# A minibinder on the helices and loops of a methyltransferase

The surface this binder covers belongs to a methyltransferase from Gammaproteobacteria. One part is formed by helices near the start of the target's chain and an adjoining loop. The other is a long C-terminal loop rich in aromatic residues, leucines and prolines. An 85-residue minibinder with three helices lies across both.

The target sequence: MTSERNQQTVYQIVKKIPPGCVATYGQVADLSNAPGRARWIGYLLRQSPPEEKLPWHRVVNAKGRISFPEGSEKHAMQRRLLEEEGVVFTRGVIDLKQFQWTFSLPDWLFAPPPE

The starting binder: QEMSERSLLIPFLIVKARKAYGAELFDPDNILHNVKVLLKILEKGKERVKNSKKLSEEEKKERVKVIDILIELTKLEIEEEKAKQ

A model of the two together, with the target as the first chain:
Amino acid sequence: MTSERNQQTVYQIVKKIPPGCVATYGQVADLSNAPGRARWIGYLLRQSPPEEKLPWHRVVNAKGRISFPEGSEKHAMQRRLLEEEGVVFTRGVIDLKQFQWTFSLPDWLFAPPPE
Amino acid sequence: QEMSERSLLIPFLIVKARKAYGAELFDPDNILHNVKVLLKILEKGKERVKNSKKLSEEEKKERVKVIDILIELTKLEIEEEKAKQ
């Protein structure tokens, strides 16, 4: 019922992924208030209008891999765009510890307080 | 500059809060509700820090300072979400 608002939220989140960073489909789903809907994020990005100019190339799967088939034109394009931004692939895998978009939040923030 | 970074911070806070407190407190179809839930969680977290028997007064002061900043930013996001309606 509010899927159009959720779609716009996805677009706004993806547009904010910095160059040189990546996000996973699950992370975008979580940040877009749509947890568990990673496949829907992938569909939405593939169907996005060109005028949105989404940096869809900055979204990868949970293993740090490009989701398009290796050897396909779209796989090669996404890899080139990411490499131009300084993202490094090792045997087709991006080190998410280094390149995944994150915020540093204190570990104690939502942990149970000590008694 | 922090105003533009708030638009990124609040989604990350909601994700972290949802993982810590459970998805049932949040409504995927109601962003304003979710930001208000985040505010309540932060306010309760502040009280738990203030009332802790094991944190030093210096640790309490430092944690309360962080939480107060997050509360302020969350309140600003609530006002922005209200303006979208």
């Amino acid at each position: 019922m509010t899927s159009e608002r959720n779609q716009q939220t996805v677009y706004q989140i993806v547009k904010k992924i910095p160059p040189g960073c990546v996000a996973t489909y699950g992370q975008v789903a979580d940040l877009s208030n749509a947890p568990g809907r990673a496949r829907w994020i992938g569909y939405l990005l593939r169907q996005s209008p060109p005028e949105e100019k989404l940096p869809w190339h900055r979204v990868v799967n949970a293993k740090g891999r490009i989701s398009f088939p290796e050897g396909s034109e779209k796989h090669a394009m996404q890899r080139r765009l990411l490499e131009e931004e300084g993202v490094v692939f090792t045997r087709g895998v991006i080190d998410l510890k280094q390149f995944q978009w994150t915020f540093s939040l204190p570990d104690w923030l939502f942990a149970p307080p000590p008694e | 500059q922090e105003m533009s970074e708030r638009s990124l911070l609040i989604p990350f806070l909601i994700v972290k809060a949802r993982k810590a407190y459970g998805a049932e407190l949040f409504d995927p179809d109601n962003i304003l509700h979710n930001v208000k839930v985040l505010l309540k969680i932060l306010e309760k977290g502040k009280e738990r820090v203030k009332n802790s028997k094991k944190l030093s007064e210096e640790e309490k002061k430092e944690r309360v300072k962080v939480i107060d900043i997050l509360i302020e930013l969350t309140k600003l996001e609530i006002e922005e979400e209200k303006a979208k309606q």

All structures and outcomes here are computed rather than measured, so read every effect on binding as a prediction. A script makes each candidate by introducing substitutions into the incumbent, the best design so far. Residues belong to the binder unless marked as the target's.

## The first loop and helix 2

The first candidate changes Pro28 to Asn, in the loop after helix 1, and comes out ahead in the prediction. Asparagine keeps proline's backbone hydrogen bond to target Asn33 and also rests against target Pro35, which may explain the gain, although Pro11 loses touch with target Ile13. This becomes the incumbent.

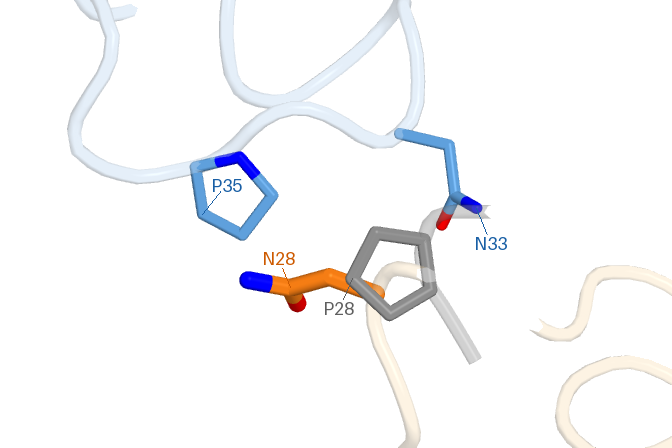
Pro28 to Asn beside target Asn33 and Pro35, with the old side chain gray, the new one orange and target residues blue. Only one of the repeated predictions is pictured each time, with dashes for its possible hydrogen bonds; the text goes by what most predictions agree on, which may be fewer bonds.

Next come Asn30 to Ser in the same loop, and Lys44 to Ala and Gly45 to Glu in helix 2. The calculation favors the set, and all three carry forward. None of the old residues has a steady target contact. Now Ser30 grazes target Asn33, Ala44 stays clear, and Glu45 hydrogen-bonds to the backbone of target Phe110. That bond is a plausible contributor, but its effect is not isolated.

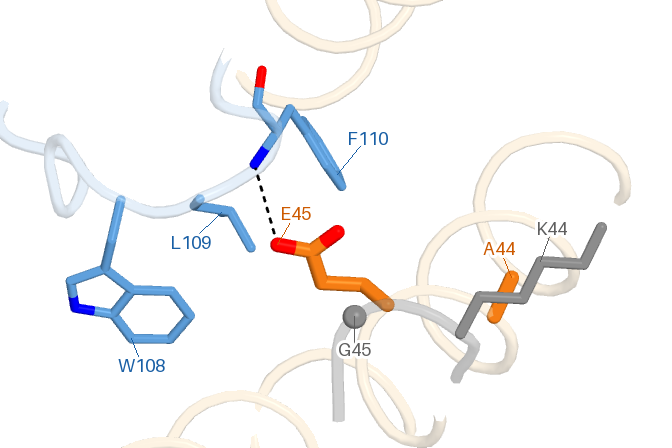
Gly45 to Glu and Lys44 to Ala, with target Trp108, Leu109 and Phe110.

## Along the three helices

Changing Arg18 to Leu in helix 1 has a strongly negative predicted effect. Arginine hydrogen-bonds to the target's Asp30 backbone and Asn33, and lies against target Pro35. Leucine holds no steady contact, and the binder shifts position. This polar patch seems to suit a long hydrogen-bond donor.

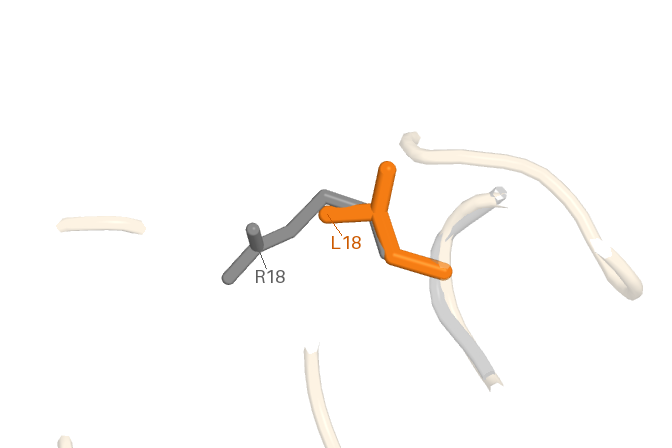
Arg18 to Leu, with the old binder laid onto the new pose and no target residue near enough to draw.

A candidate combining Phe12 to Met and Lys16 to Phe in helix 1 with Glu45 to Tyr in helix 2 is far inferior by the score. Phe12 nestles among target Leu31, Trp101, Thr102 and Phe103, whereas methionine reaches only target Phe103 and Leu105. Position 16 also loses target Leu109. Tyr45 hydrogen-bonds to the backbone of target Trp108, Phe110 and Ala111, yet the set still loses. Removing the ring that bridges both parts of the site is a likely cost, though the blame cannot be divided.

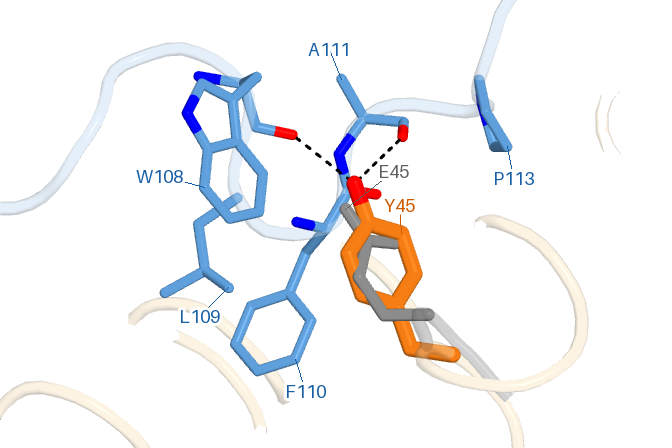
Glu45 to Tyr, with target Trp108, Leu109, Phe110, Ala111 and Pro113.

Glu81 to Asp, late in helix 3, leaves the prediction about level. The charge is preserved and neither side chain steadily touches the target. The incumbent stays.

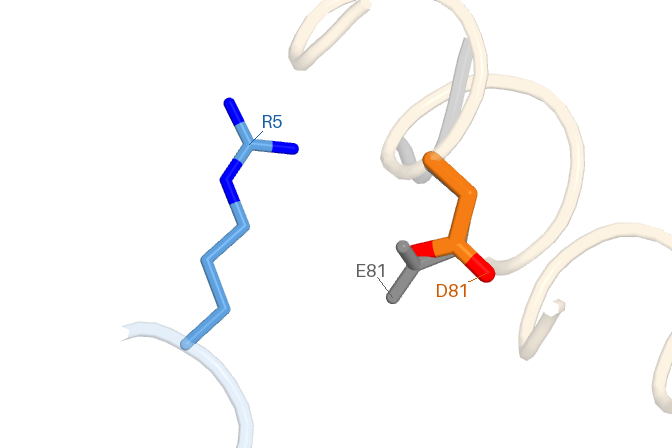
Glu81 to Asp, with target Arg5.

## Around target Leu31 and Trp108

With Pro11 to Arg in helix 1 and Val66 to Phe in helix 3, the design comes out far ahead in the prediction and becomes the incumbent. Proline touches target Ile13 and Leu31; arginine gives up the former but adds a hydrogen bond to the latter's backbone. Phe66 keeps valine's contact with target Trp108 and extends to target Pro106.

The binder's N-terminus also engages, with Gln1 bonding through its backbone to target Gln12 and Met3 settling on target Gln12 and Ile13. Removing a proline may let helix 1 form more regularly, but this pair alone cannot show which substitution matters more.

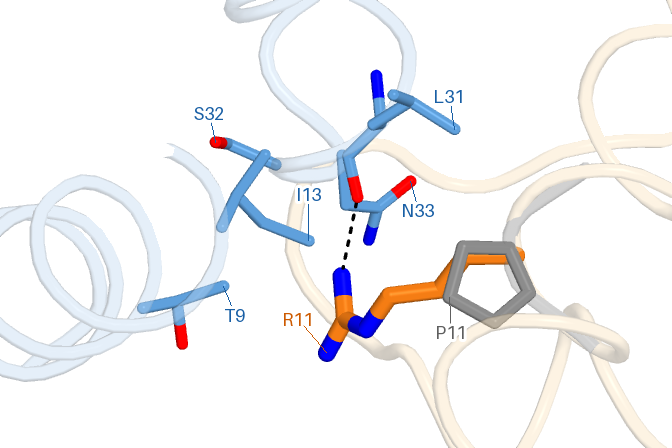
Pro11 to Arg, with target Thr9, Ile13, Leu31, Ser32 and Asn33.

Arg11 to Ile is disfavored by the calculation. Isoleucine touches target Ile13 and Leu31, as proline does, but its side chain cannot make arginine's hydrogen bond. Nonpolar packing alone appears to be worth less here.

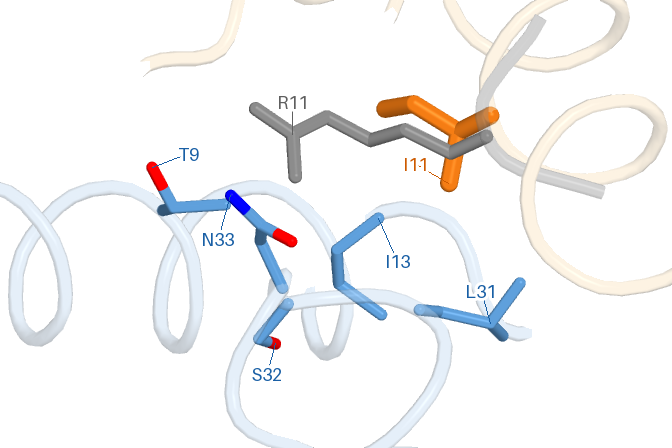
Arg11 to Ile, with target Ile13, Leu31 and Asn33.

Together, Gln1 to Arg at the N-terminus, Arg11 to Glu, and Arg63 to Lys in helix 3 fall far behind in the prediction. Position 1 retains its backbone bond to target Gln12, and position 63 still meets target Trp108. The clearest loss is at Glu11, which only brushes target Leu31 and lacks the hydrogen bond, although the other substitutions may contribute.

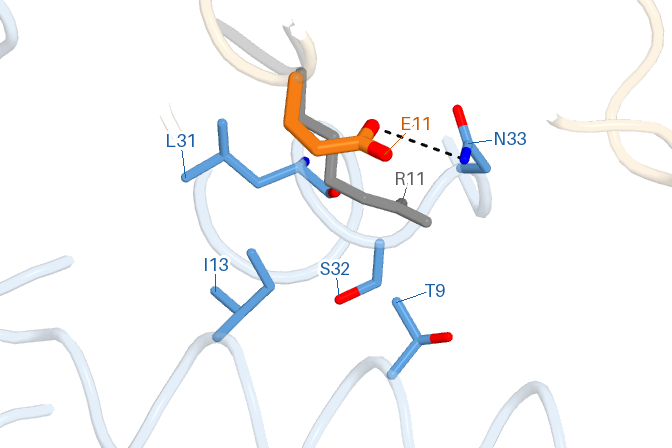
Arg11 to Glu, with target Ile13, Leu31 and Asn33.

## The target's aromatic loop

Pairing Lys16 to Tyr in helix 1 with Arg48 to Phe in helix 2 is roughly neutral by the score. Tyr16 gains hydrogen bonds to the target's Thr102 and Phe103 backbone while losing target Leu109. Phe48 gives up arginine's contact with target Pro113. Gains and losses may cancel, and neither substitution is kept.

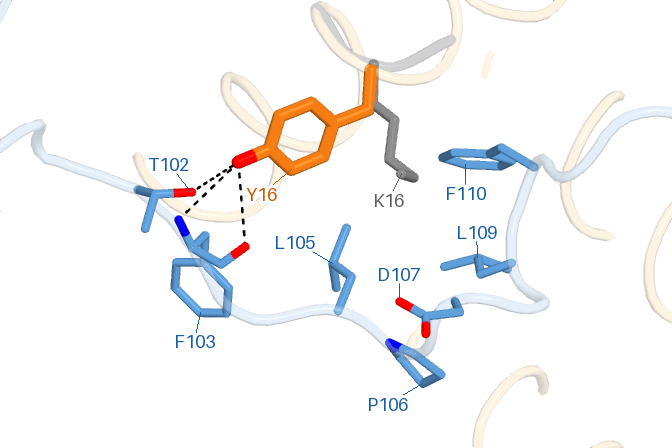
Lys16 to Tyr, with target Thr102, Phe103, Leu105, Leu109 and Phe110.

The calculation is about indifferent to Phe66 to Leu, so phenylalanine stays. Leucine covers the same target residues, Pro106 and Trp108, and an aromatic ring seems unnecessary at this spot on helix 3.

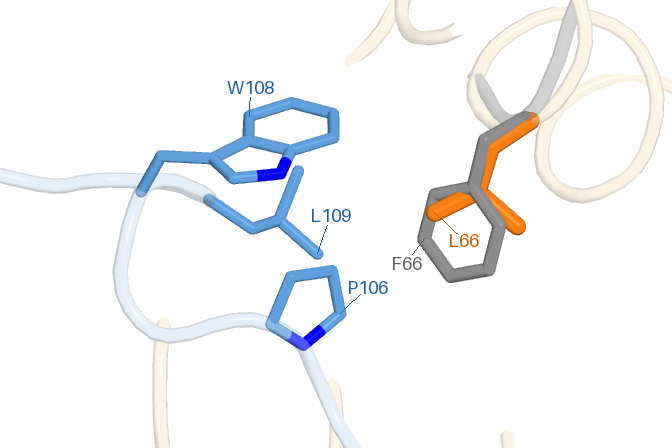
Phe66 to Leu, with target Pro106, Trp108 and Leu109.

For Leu8 to Met plus Arg11 to Glu, both in helix 1, the predicted effect is large and negative. Met8 remains against target Lys16 and Trp101 but trades target Phe103 for target Ile13. Glu11 again forfeits the bond to target Leu31, making it a suspect without clearing methionine.

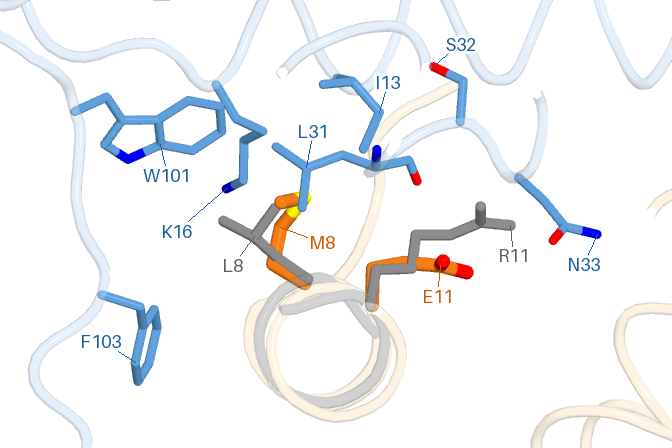
Leu8 to Met and Arg11 to Glu, with target Ile13, Lys16, Leu31, Trp101 and Phe103.

Another candidate carries Leu38 to Pro and Leu42 to Pro in helix 2, with Lys53 to Tyr in the following loop. It is heavily disfavored by the calculation. Both leucines press on target Phe110, while neither proline holds a target contact, and position 53 has none before or after. The binder shifts, and Ala17 also leaves target Phe110. Proline lacks the backbone NH that a helix needs, so these substitutions probably distort the pocket around that ring.

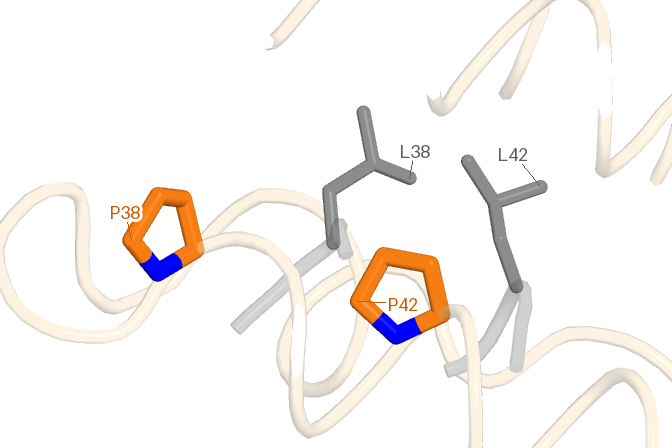
Leu38 to Pro and Leu42 to Pro, with the old binder laid onto the new pose and no target residue near enough to draw.

Leu13 to Glu in helix 1, with Glu45 to Asn and Arg48 to Ile in helix 2, comes out about even in the prediction and is not adopted. Position 13 still touches target Leu105, and position 48 target Pro113. Asn45 loses contact with target Leu109 but retains a hydrogen bond to the backbone of target Phe110. The largely preserved contacts may explain the tie.

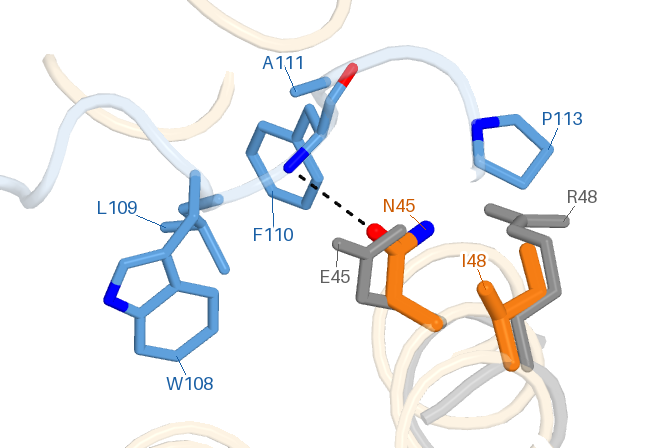
Glu45 to Asn and Arg48 to Ile, with target Leu109, Phe110 and Pro113.

On its own, Leu13 to Val has essentially no predicted effect. Valine keeps target Leu105 and adds target Phe110, but the extra contact brings no evident benefit. Leucine remains.

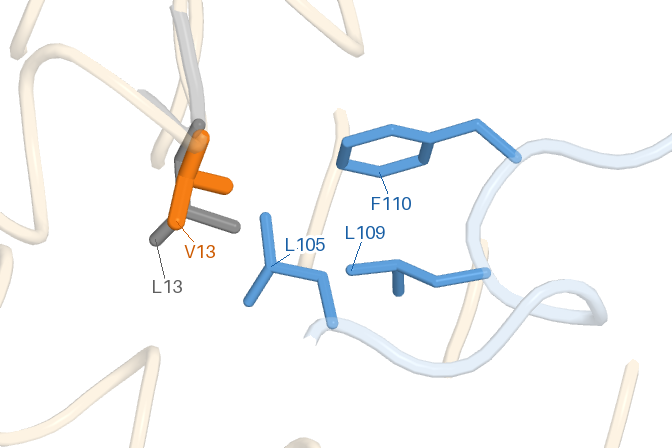
Leu13 to Val, with target Leu105, Leu109 and Phe110.

## The contact face of helix 1

Val15 to Leu is inferior by the score. Valine fits against target Asp30 and Leu31, while leucine, despite its size, retains only the aspartate. The compact, beta-branched shape seems the better match.

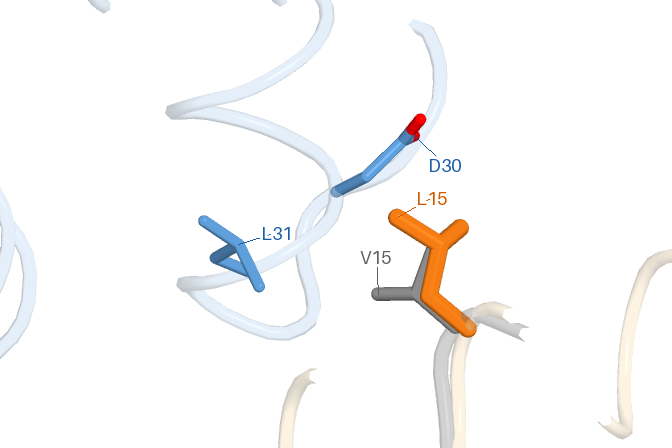
Val15 to Leu, with target Asp30 and Leu31.

Made alone, Arg11 to Glu comes out behind in the prediction. Glutamate finds a hydrogen bond to target Asn33 but loses both the packing and the backbone bond at target Leu31. That leucine lies near the C-terminal end of a helix, where exposed carbonyl oxygens tend to welcome a positively charged donor. This could explain why arginine outranks both glutamate and isoleucine.

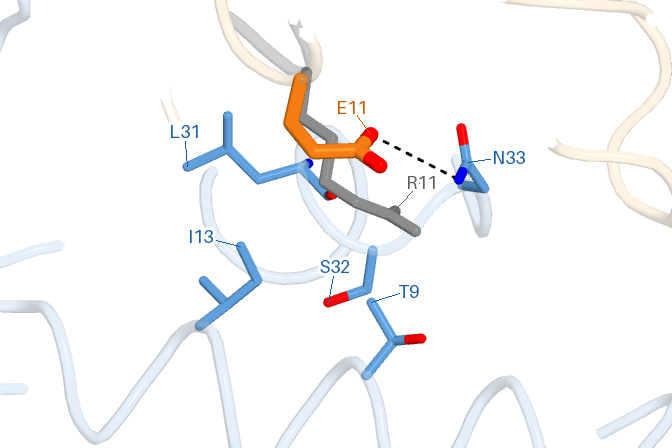
Arg11 to Glu, with target Leu31, Ser32 and Asn33.

Combining Glu5 to Phe and Leu9 to Ile in helix 1 with Arg48 to Leu in helix 2 gives a near tie by the score. Position 5 exchanges a salt bridge with target Lys16 for contact with target Phe103, which position 9 continues to touch. Leu48 lets go of target Pro113. These trades may balance or simply matter little, and the incumbent stands.

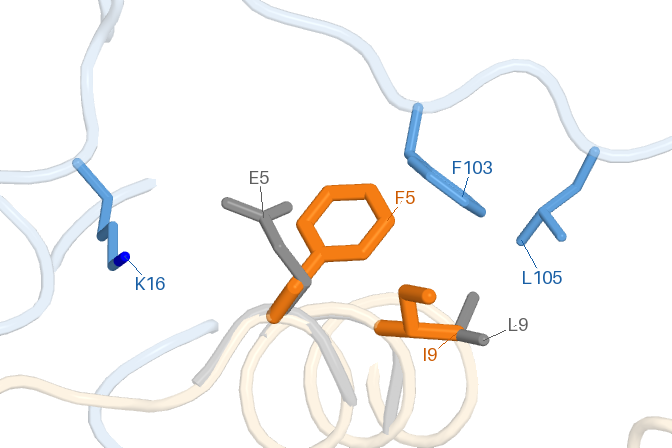
Glu5 to Phe and Leu9 to Ile, with target Lys16, Phe103 and Leu105.

## What this surface wants

The best design overall is the candidate that introduces Pro11 to Arg and Val66 to Phe, on top of Pro28 to Asn, Asn30 to Ser, Lys44 to Ala and Gly45 to Glu. It is far superior to the start by the score, and its interface is predicted with confidence.

Its sequence: QEMSERSLLIRFLIVKARKAYGAELFDNDSILHNVKVLLKILEAEKERVKNSKKLSEEEKKERVKFIDILIELTKLEIEEEKAKQ

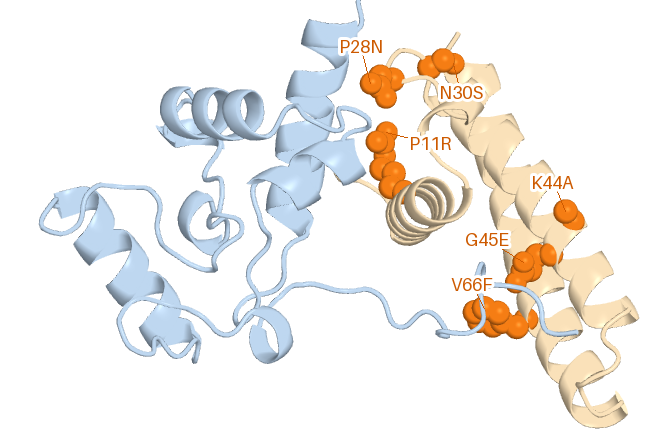
The final complex, with the target pale blue, the binder pale orange and side chains that differ from the start as orange spheres.

The predictions favor a helix 1 that combines polar anchors with closely fitted nonpolar residues. The firmest evidence, from single substitutions, supports arginine at 11 for the backbone of target Leu31, arginine at 18 beside target Pro35, and a compact valine at 15. In the next loop, asparagine is preferred to proline at 28.

Combined substitutions suggest, less directly, keeping an aromatic ring at 12 between target Leu31 and Trp101, and helix-friendly leucines at 38 and 42 around target Phe110. Glutamate or asparagine at 45 can bond to that residue's backbone, while phenylalanine or leucine at 66 covers target Pro106 and Trp108. Positions 13 and 48 appear tolerant.

The predictions argue against an acidic or purely nonpolar side chain at 11, leucine at 15 or 18, and probably prolines within helix 2. They favor preserving these fitted positions over simply adding contacts elsewhere.